The target is small ribosomal subunit protein uS15 from Candidatus Magasanikbacteria: MLDKDLKAKIIAKYKKHENDTGSSEVQIAILSEEIKQLTEHLKIHKKDNSSRRGLVRKVNERRHLLAFLRHEDQKSYLDLVTKLKLRRSAAELKKEKEDALLEEQANAEVEITEQAP

The starting binder is a nanobody, numbered sequentially along its chain: QVQLQESGGGLVQAGGSLRLSCAASGTISRHYPMGWYRQAPGKERELVAGIYSNGSTNYADSVKGRFTISRDNAKNTVYLQMNSLKPEDTAVYYCAVGRGGRIDDPSYVKYWGQGTQVTVSS

In silico complex, binder last:
Amino acid sequence: MLDKDLKAKIIAKYKKHENDTGSSEVQIAILSEEIKQLTEHLKIHKKDNSSRRGLVRKVNERRHLLAFLRHEDQKSYLDLVTKLKLRRSAAELKKEKEDALLEEQANAEVEITEQAP
Amino acid sequence: QVQLQESGGGLVQAGGSLRLSCAASGTISRHYPMGWYRQAPGKERELVAGIYSNGSTNYADSVKGRFTISRDNAKNTVYLQMNSLKPEDTAVYYCAVGRGGRIDDPSYVKYWGQGTQVTVSS
Repeated sequence: MLDKDLKAKIIAKYKKHENDTGSSEVQIAILSEEIKQLTEHLKIHKKDNSSRRGLVRKVNERRHLLAFLRHEDQKSYLDLVTKLKLRRSAAELKKEKEDALLEEQANAEVEITEQAP
Repeated sequence: QVQLQESGGGLVQAGGSLRLSCAASGTISRHYPMGWYRQAPGKERELVAGIYSNGSTNYADSVKGRFTISRDNAKNTVYLQMNSLKPEDTAVYYCAVGRGGRIDDPSYVKYWGQGTQVTVSS
């Protein structure tokens, strides 16, 4: 659990609109800080299996939210991962290239159809 | 293709209550925010209530304390409990699913419902 003041600072930094407490970007930012703090806790308390299970849940939740945001708003995704200094995997980069190719093929198909007599 | 189906609208006397439901057909990500907009005659469509995937909610000032939004992720359904209804609540109410994790403006709405009429008589 994040300190209330820290949580408010993170929300203010990553909000997408004035009253944003729940956008994907805000949720990912909060999860990232929680993951950081829980990771540091486990370096000291290595046998705290309850906290370890909590860490796994948060990492999975962030991964799913990142995949969702990447699909829904790639520009915001890229800006966010840069701002949070998250690494992008080779699989993620491969998927990004595949998604871009698929979109390019779909746009070409629409252009051909609109040009057809 | 996702379709949104509203139910629960109707005619009610001032001070009464209605509960709106909106079910999404097909599979949608639980990460989409859902919400309710309304449009009164001669006015622009406005956000009434939104609920984000983390459970965070947002309400128009005019409905705070009277309306409650909730969702059932297992059923892909969003609800709006409307209490202490006033004649100015009369409008067509639209279910909405927001793209990119946002529901705060109509430009972020990915799917609209057909609308359900709510009429509050004095």

All structures and binding outcomes here are computed predictions, not experimental measurements.

Can you make Y32->A without losing binding, given that this CDR1 tyrosine lies against target F68 and hydrogen-bonds to target E72? Yes, binding is predicted to improve. Alanine keeps the F68 contact and gives up the hydrogen bond, suggesting that the bulky ring costs more than its bond contributes. This variant becomes the baseline.

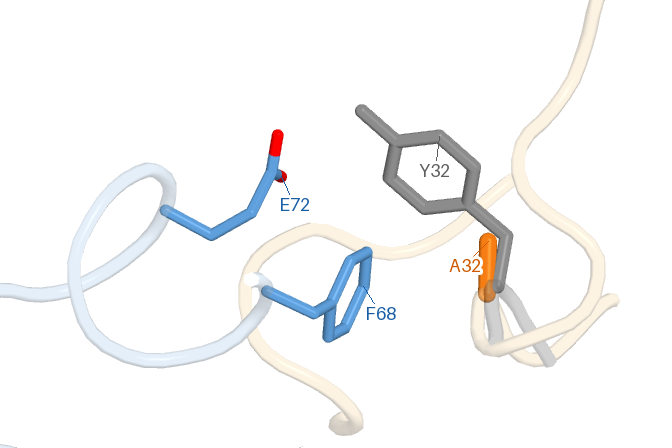
Y32->A beside target F68 and E72, with the old side chain gray, the new one orange and target residues blue. The close-ups each come from a single predicted structure, whose polar contacts are dashed; a bond that most other predictions lack is treated as absent in the text.

Binder Y52 in CDR2 hydrogen-bonds to target H17 and rests on G22 and S23, while binder G101 in CDR3 grazes target G22, S23, S24 and F68. Could Y52->F + G101->I tighten the hold? No, the predicted hold is far looser, and the baseline stays. No reliable bound arrangement emerges. Losing the hydroxyl or crowding the glycine's space could be responsible, but this pair cannot separate the two.

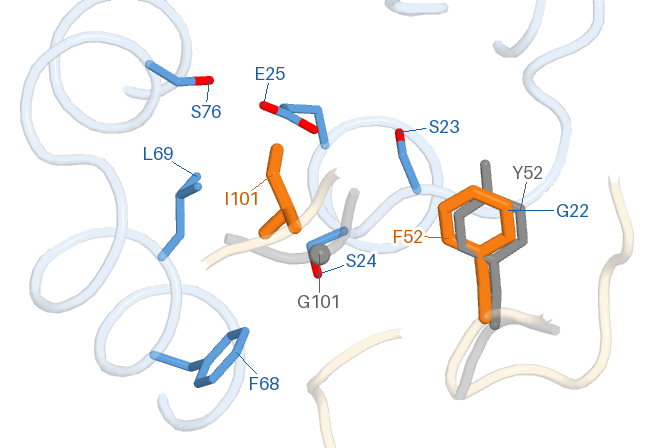
Y52->F + G101->I, with target residues including G22, S23, S24 and F68.

Does S29->W + G101->Y reduce binding, when it replaces a CDR1 serine touching target F68 and that same lightly contacting glycine? Yes, predicted binding falls sharply, and neither mutation is kept. The binder cannot be placed with confidence. The large rings may not fit, though neither can be blamed individually.

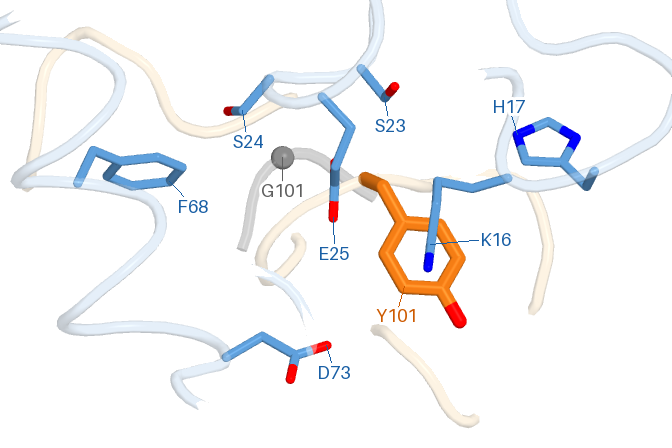
G101->Y, with target residues including S23, S24, E25 and F68.

Is binding preserved with G101->S alone, a small addition where glycine skims target G22 through S24 and F68? No, it is predicted to weaken, so glycine stays. Serine contacts target S23 and S24 and hydrogen-bonds to E25, gains that do not explain the decline. The loop may need glycine's small size or backbone freedom.

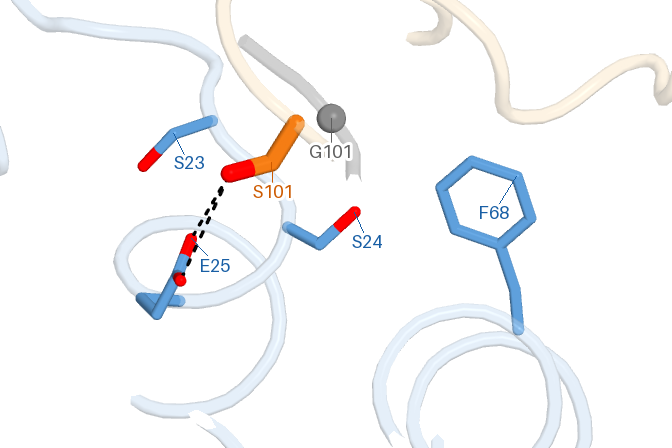
G101->S beside target S23, S24, E25 and F68.

Binder R99 in CDR3 leans on target E72. True or false: with R99->K, the binder holds less well than the baseline? False, predicted binding is about the same, and the baseline is unchanged. Lysine keeps the positive charge but hardly reaches E72, so close packing here seems to matter little.

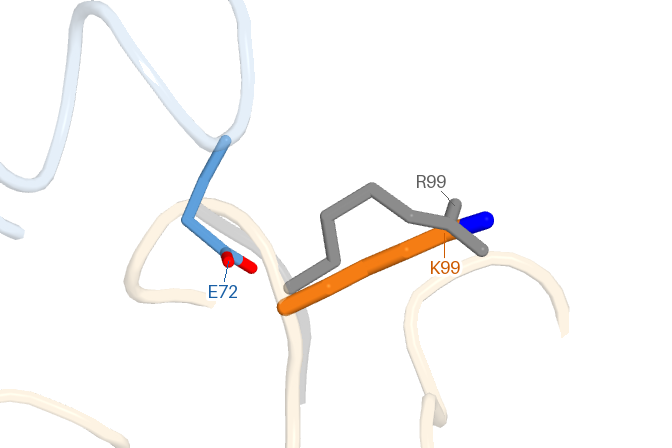
R99->K beside target E72.

Can you safely make Y52->N, replacing the ring that bonds to target H17 and covers G22 and S23? No, binding is expected to drop steeply, and tyrosine stays. Asparagine retains only the G22 contact, and binder N54 and S56 lose their hydrogen bonds to target T21. The tyrosine probably both fills space and positions the rest of CDR2.

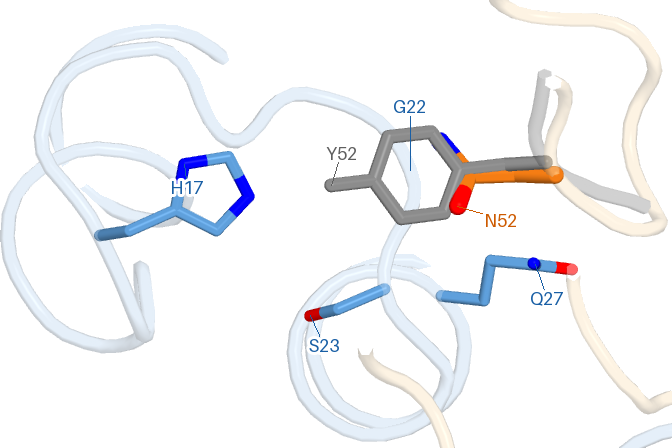
Y52->N beside target H17, G22, S23 and Q27.

Could S53->D give a tighter hold where the CDR2 serine hydrogen-bonds to target Q27? No, the modelled hold is much looser, and the mutation is dropped. Aspartate keeps that bond but brings a negative charge near target E61, while binder A32 loses contact with target F68. Repulsion between the acids is a likely cause.

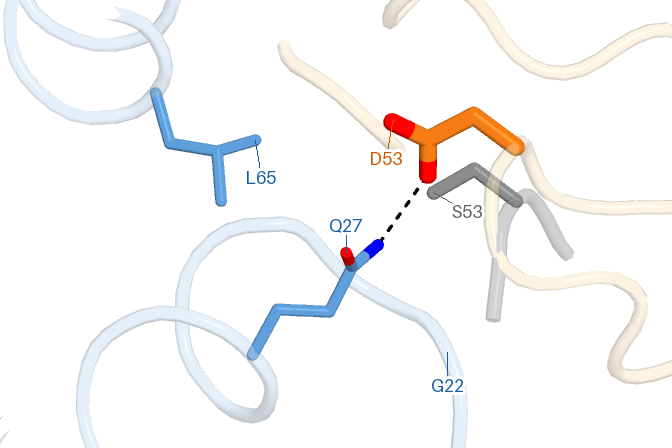
S53->D beside target G22, Q27 and L65.

Binder S29 sits against target F68, and binder G98 in CDR3 just brushes target E72. Does S29->A + G98->Y reduce binding? Yes, predicted binding declines, so the baseline stands. Alanine still touches F68, while tyrosine finds no lasting partner. Binder G100 loses its backbone hydrogen bond to target E72, and binder R102 shifts from target K16 to H17. This suggests a displaced CDR3, although neither mutation is tested alone.

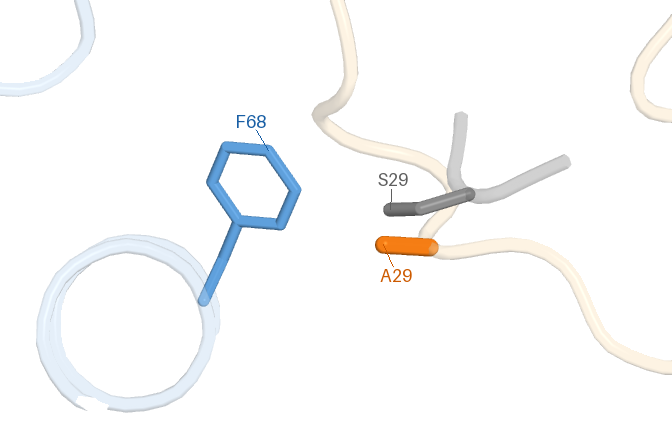
S29->A beside target F68.

Is binding preserved with S29->G, which removes the side chain resting on target F68? No, computed binding is weaker, and serine remains. Glycine makes no steady contact, and binder A32 also loses F68. A side chain here seems to help seat CDR1 against that ring, and glycine may also loosen the loop.

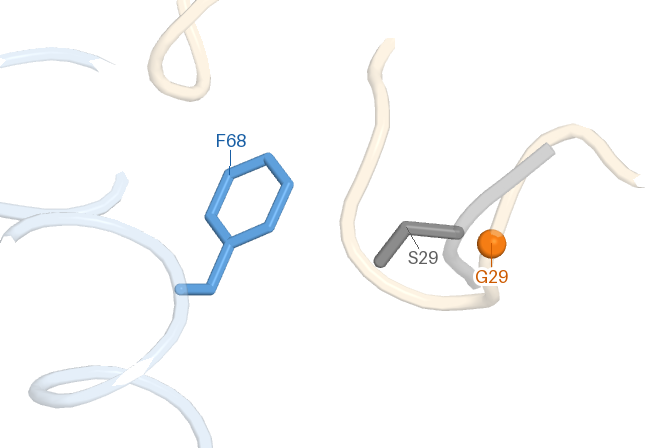
S29->G beside target F68.

True or false: R99->T, replacing the arginine that lies against target E72, weakens binding? False, binding is predicted to be about as good, and the baseline keeps arginine. Threonine hydrogen-bonds to E72. Together with the lysine variant, this suggests that the position needs neither length nor positive charge.

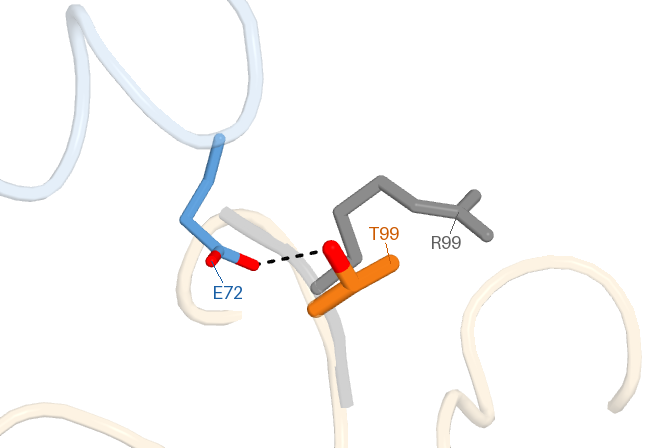
R99->T beside target E72.

Binder G98 lightly touches target E72, as binder G101 does target G22 through S24 and F68. Can you make G98->M + G101->T at no cost to binding? No, predicted binding drops, and both glycines stay. Methionine has no stable contact, while threonine meets target D73. Binder R102 gains contact with target H17, but the hydrogen bonds from binder G100 to target E72 and from R102 to target K16 disappear. The same losses accompanied tyrosine at 98, hinting that bulk there distorts CDR3.

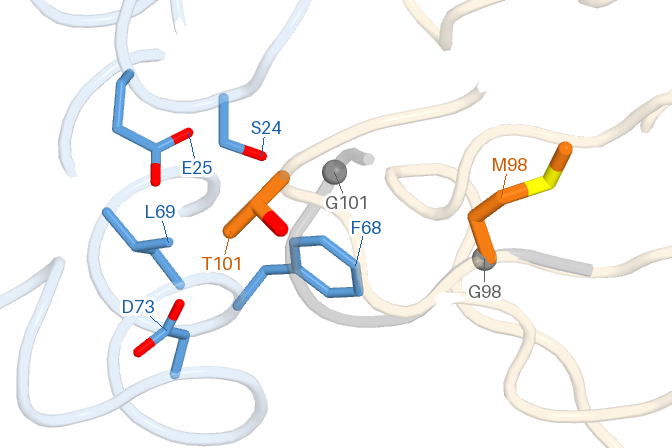
G98->M + G101->T, with target S24, E25, F68, L69 and D73.

Binder S56 in CDR2 touches and hydrogen-bonds to target T21, while binder R102 lies against target K16 and bonds to its backbone. Could S56->N + R102->K tighten the hold? Yes, the predicted hold is tighter, and both mutations join the baseline.

Asparagine touches T21 and bonds to its backbone. Lysine stays against K16 and forms salt bridges with target E25 and D73, while binder Y108 takes over the bond to the K16 backbone. There are apparent costs: binder A32 loses its packing with target F68, binder Y52 and N54 lose their bonds to target H17 and T21, respectively, and binder D104 nears the like-charged target D20. The salt bridges may outweigh these, but neither mutation can take sole credit.

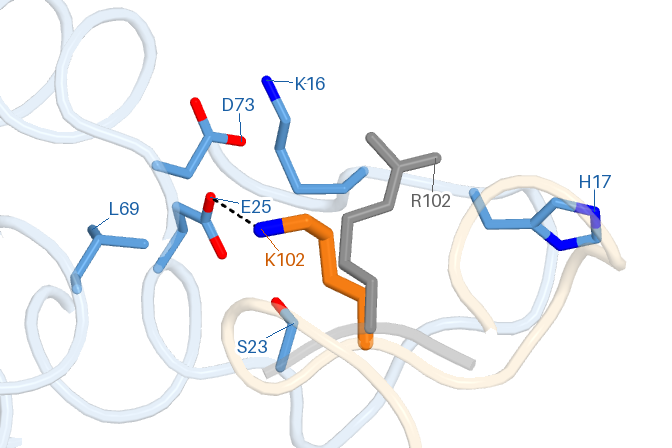
R102->K, with target residues including K16, E25 and D73.

Does P33->A reduce binding, when this CDR1 proline has no steady contact with the target? No, predicted binding increases, making this variant the baseline. Alanine makes no steady contact either. However, binder N54 regains its bond to the target T21 backbone, the binder G100 backbone bonds to target S24, and binder K102 meets target S23. Salt bridges from binder R30 to target E61 and from K102 to target D73 are lost. The benefit appears indirect, perhaps because removing proline's constraint lets neighboring loops settle.

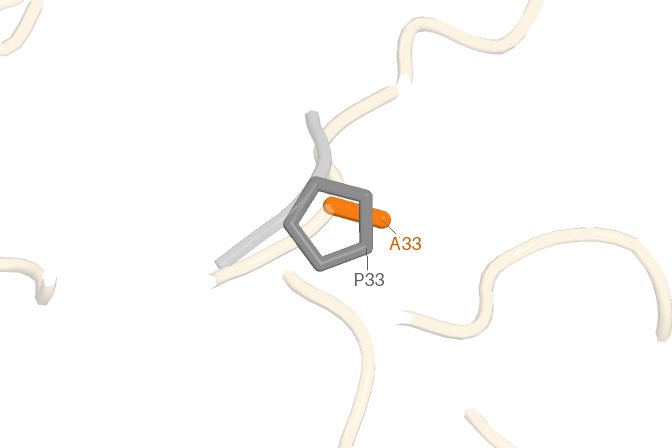
P33->A, with no target residue close enough to be drawn.

Is binding preserved with Y52->L, now that the tyrosine lies across target T21, G22 and S23 without its H17 bond? No, it is predicted to fall greatly, so tyrosine stays. Leucine reaches only G22. CDR3 gains contacts with target H17 and S24, but binder R99 and K102 lose their packing against target E72 and E25, respectively. As with asparagine, a smaller side chain seems unable to replace the ring's broad surface.

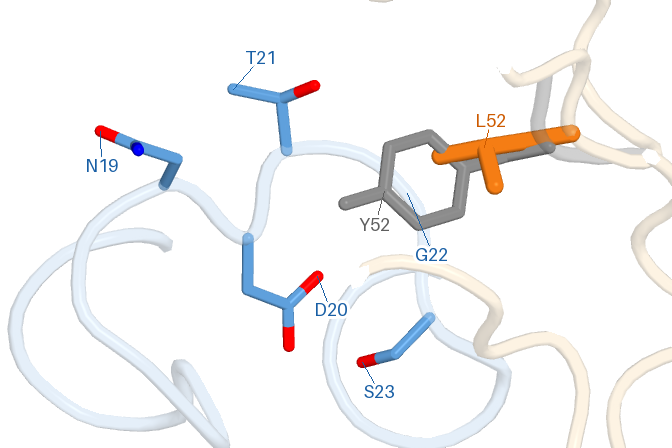
Y52->L beside target N19, D20, T21, G22 and S23.

True or false: S53->T, adding a methyl group to the serine bonded to target Q27, weakens binding? True, the variant is predicted to bind less well and is set aside. The Q27 bond survives, binder N58 gains contact with target N19, and binder G100 bonds backbone to backbone with target S24. These contacts do not explain the loss, though a branched side chain may fit awkwardly.

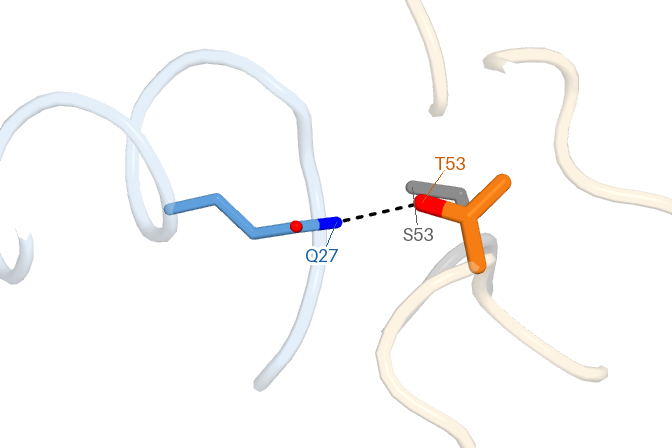
S53->T beside target Q27.

Can you make A32->M without losing binding, where alanine now only grazes target F68? Yes, predicted binding holds about steady, and alanine remains in the baseline. Methionine lies against F68, but packing is lost between binder Y52 and target S23, and between binder R99 and target E72. The gain and losses may cancel.

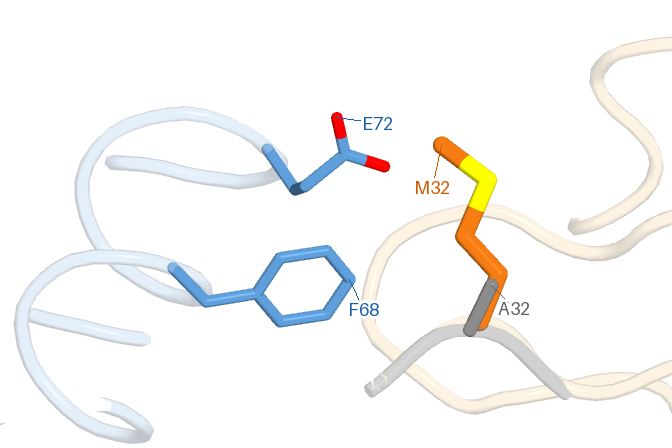
A32->M beside target F68 and E72.

Could N56->L tighten the hold, replacing the asparagine that hydrogen-bonds to the target T21 backbone? No, the computed hold is looser, and asparagine stays. Leucine touches T21, but its side chain cannot hydrogen-bond, and binder N54 loses its own T21 bond. A new bond from binder R30 to target H64 apparently does not compensate, suggesting that this target loop prefers polar partners.

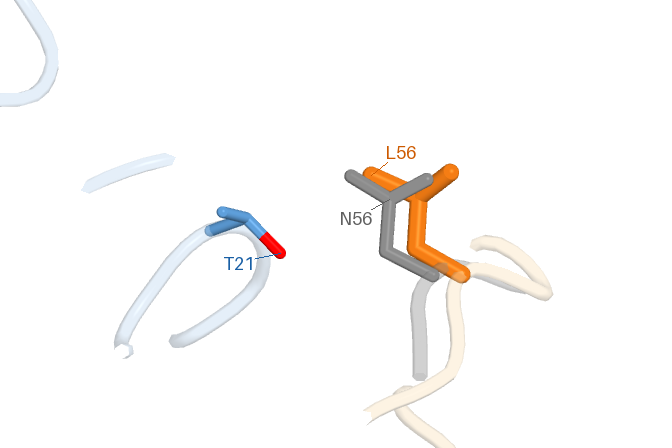
N56->L beside target T21.

The best design overall carries Y32->A + P33->A + S56->N + R102->K and is predicted to bind far better than the start, with a confidently modelled interface: QVQLQESGGGLVQAGGSLRLSCAASGTISRHAAMGWYRQAPGKERELVAGIYSNGNTNYADSVKGRFTISRDNAKNTVYLQMNSLKPEDTAVYYCAVGRGGKIDDPSYVKYWGQGTQVTVSS

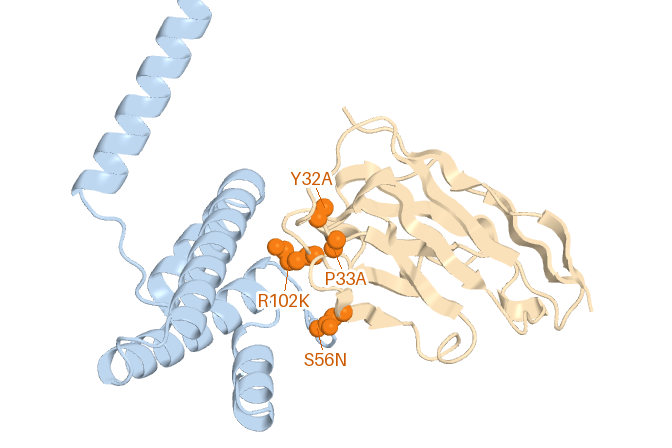
The final complex, with the target pale blue, the binder pale orange and side chains that differ from the start as orange spheres.

The predictions favor a binder that grips both the target loop from K16 to S23 and the helix bearing F68 and E72. In CDR2, they favor tyrosine at 52 to cover target T21 through S23, a small, neutral serine at 53 to bond to target Q27, and asparagines at 54 and 56 to bond to the target T21 backbone. In CDR1, binder S29 and H31 meet target F68, alanine or methionine serves at 32, and alanine is preferred to proline at 33.

In CDR3, the favored design keeps glycines at 98 and 101, with the binder G100 backbone bonding to target S24 and E72. Binder lysines 102 and 110 pair with target E25 and E72, respectively, while position 99 accepts arginine, lysine or threonine. The predictions argue against shrinking binder Y52, placing an acid or a branched side chain at 53, stripping the side chain from 29, putting leucine at 56, or adding bulk at 101 and probably 98.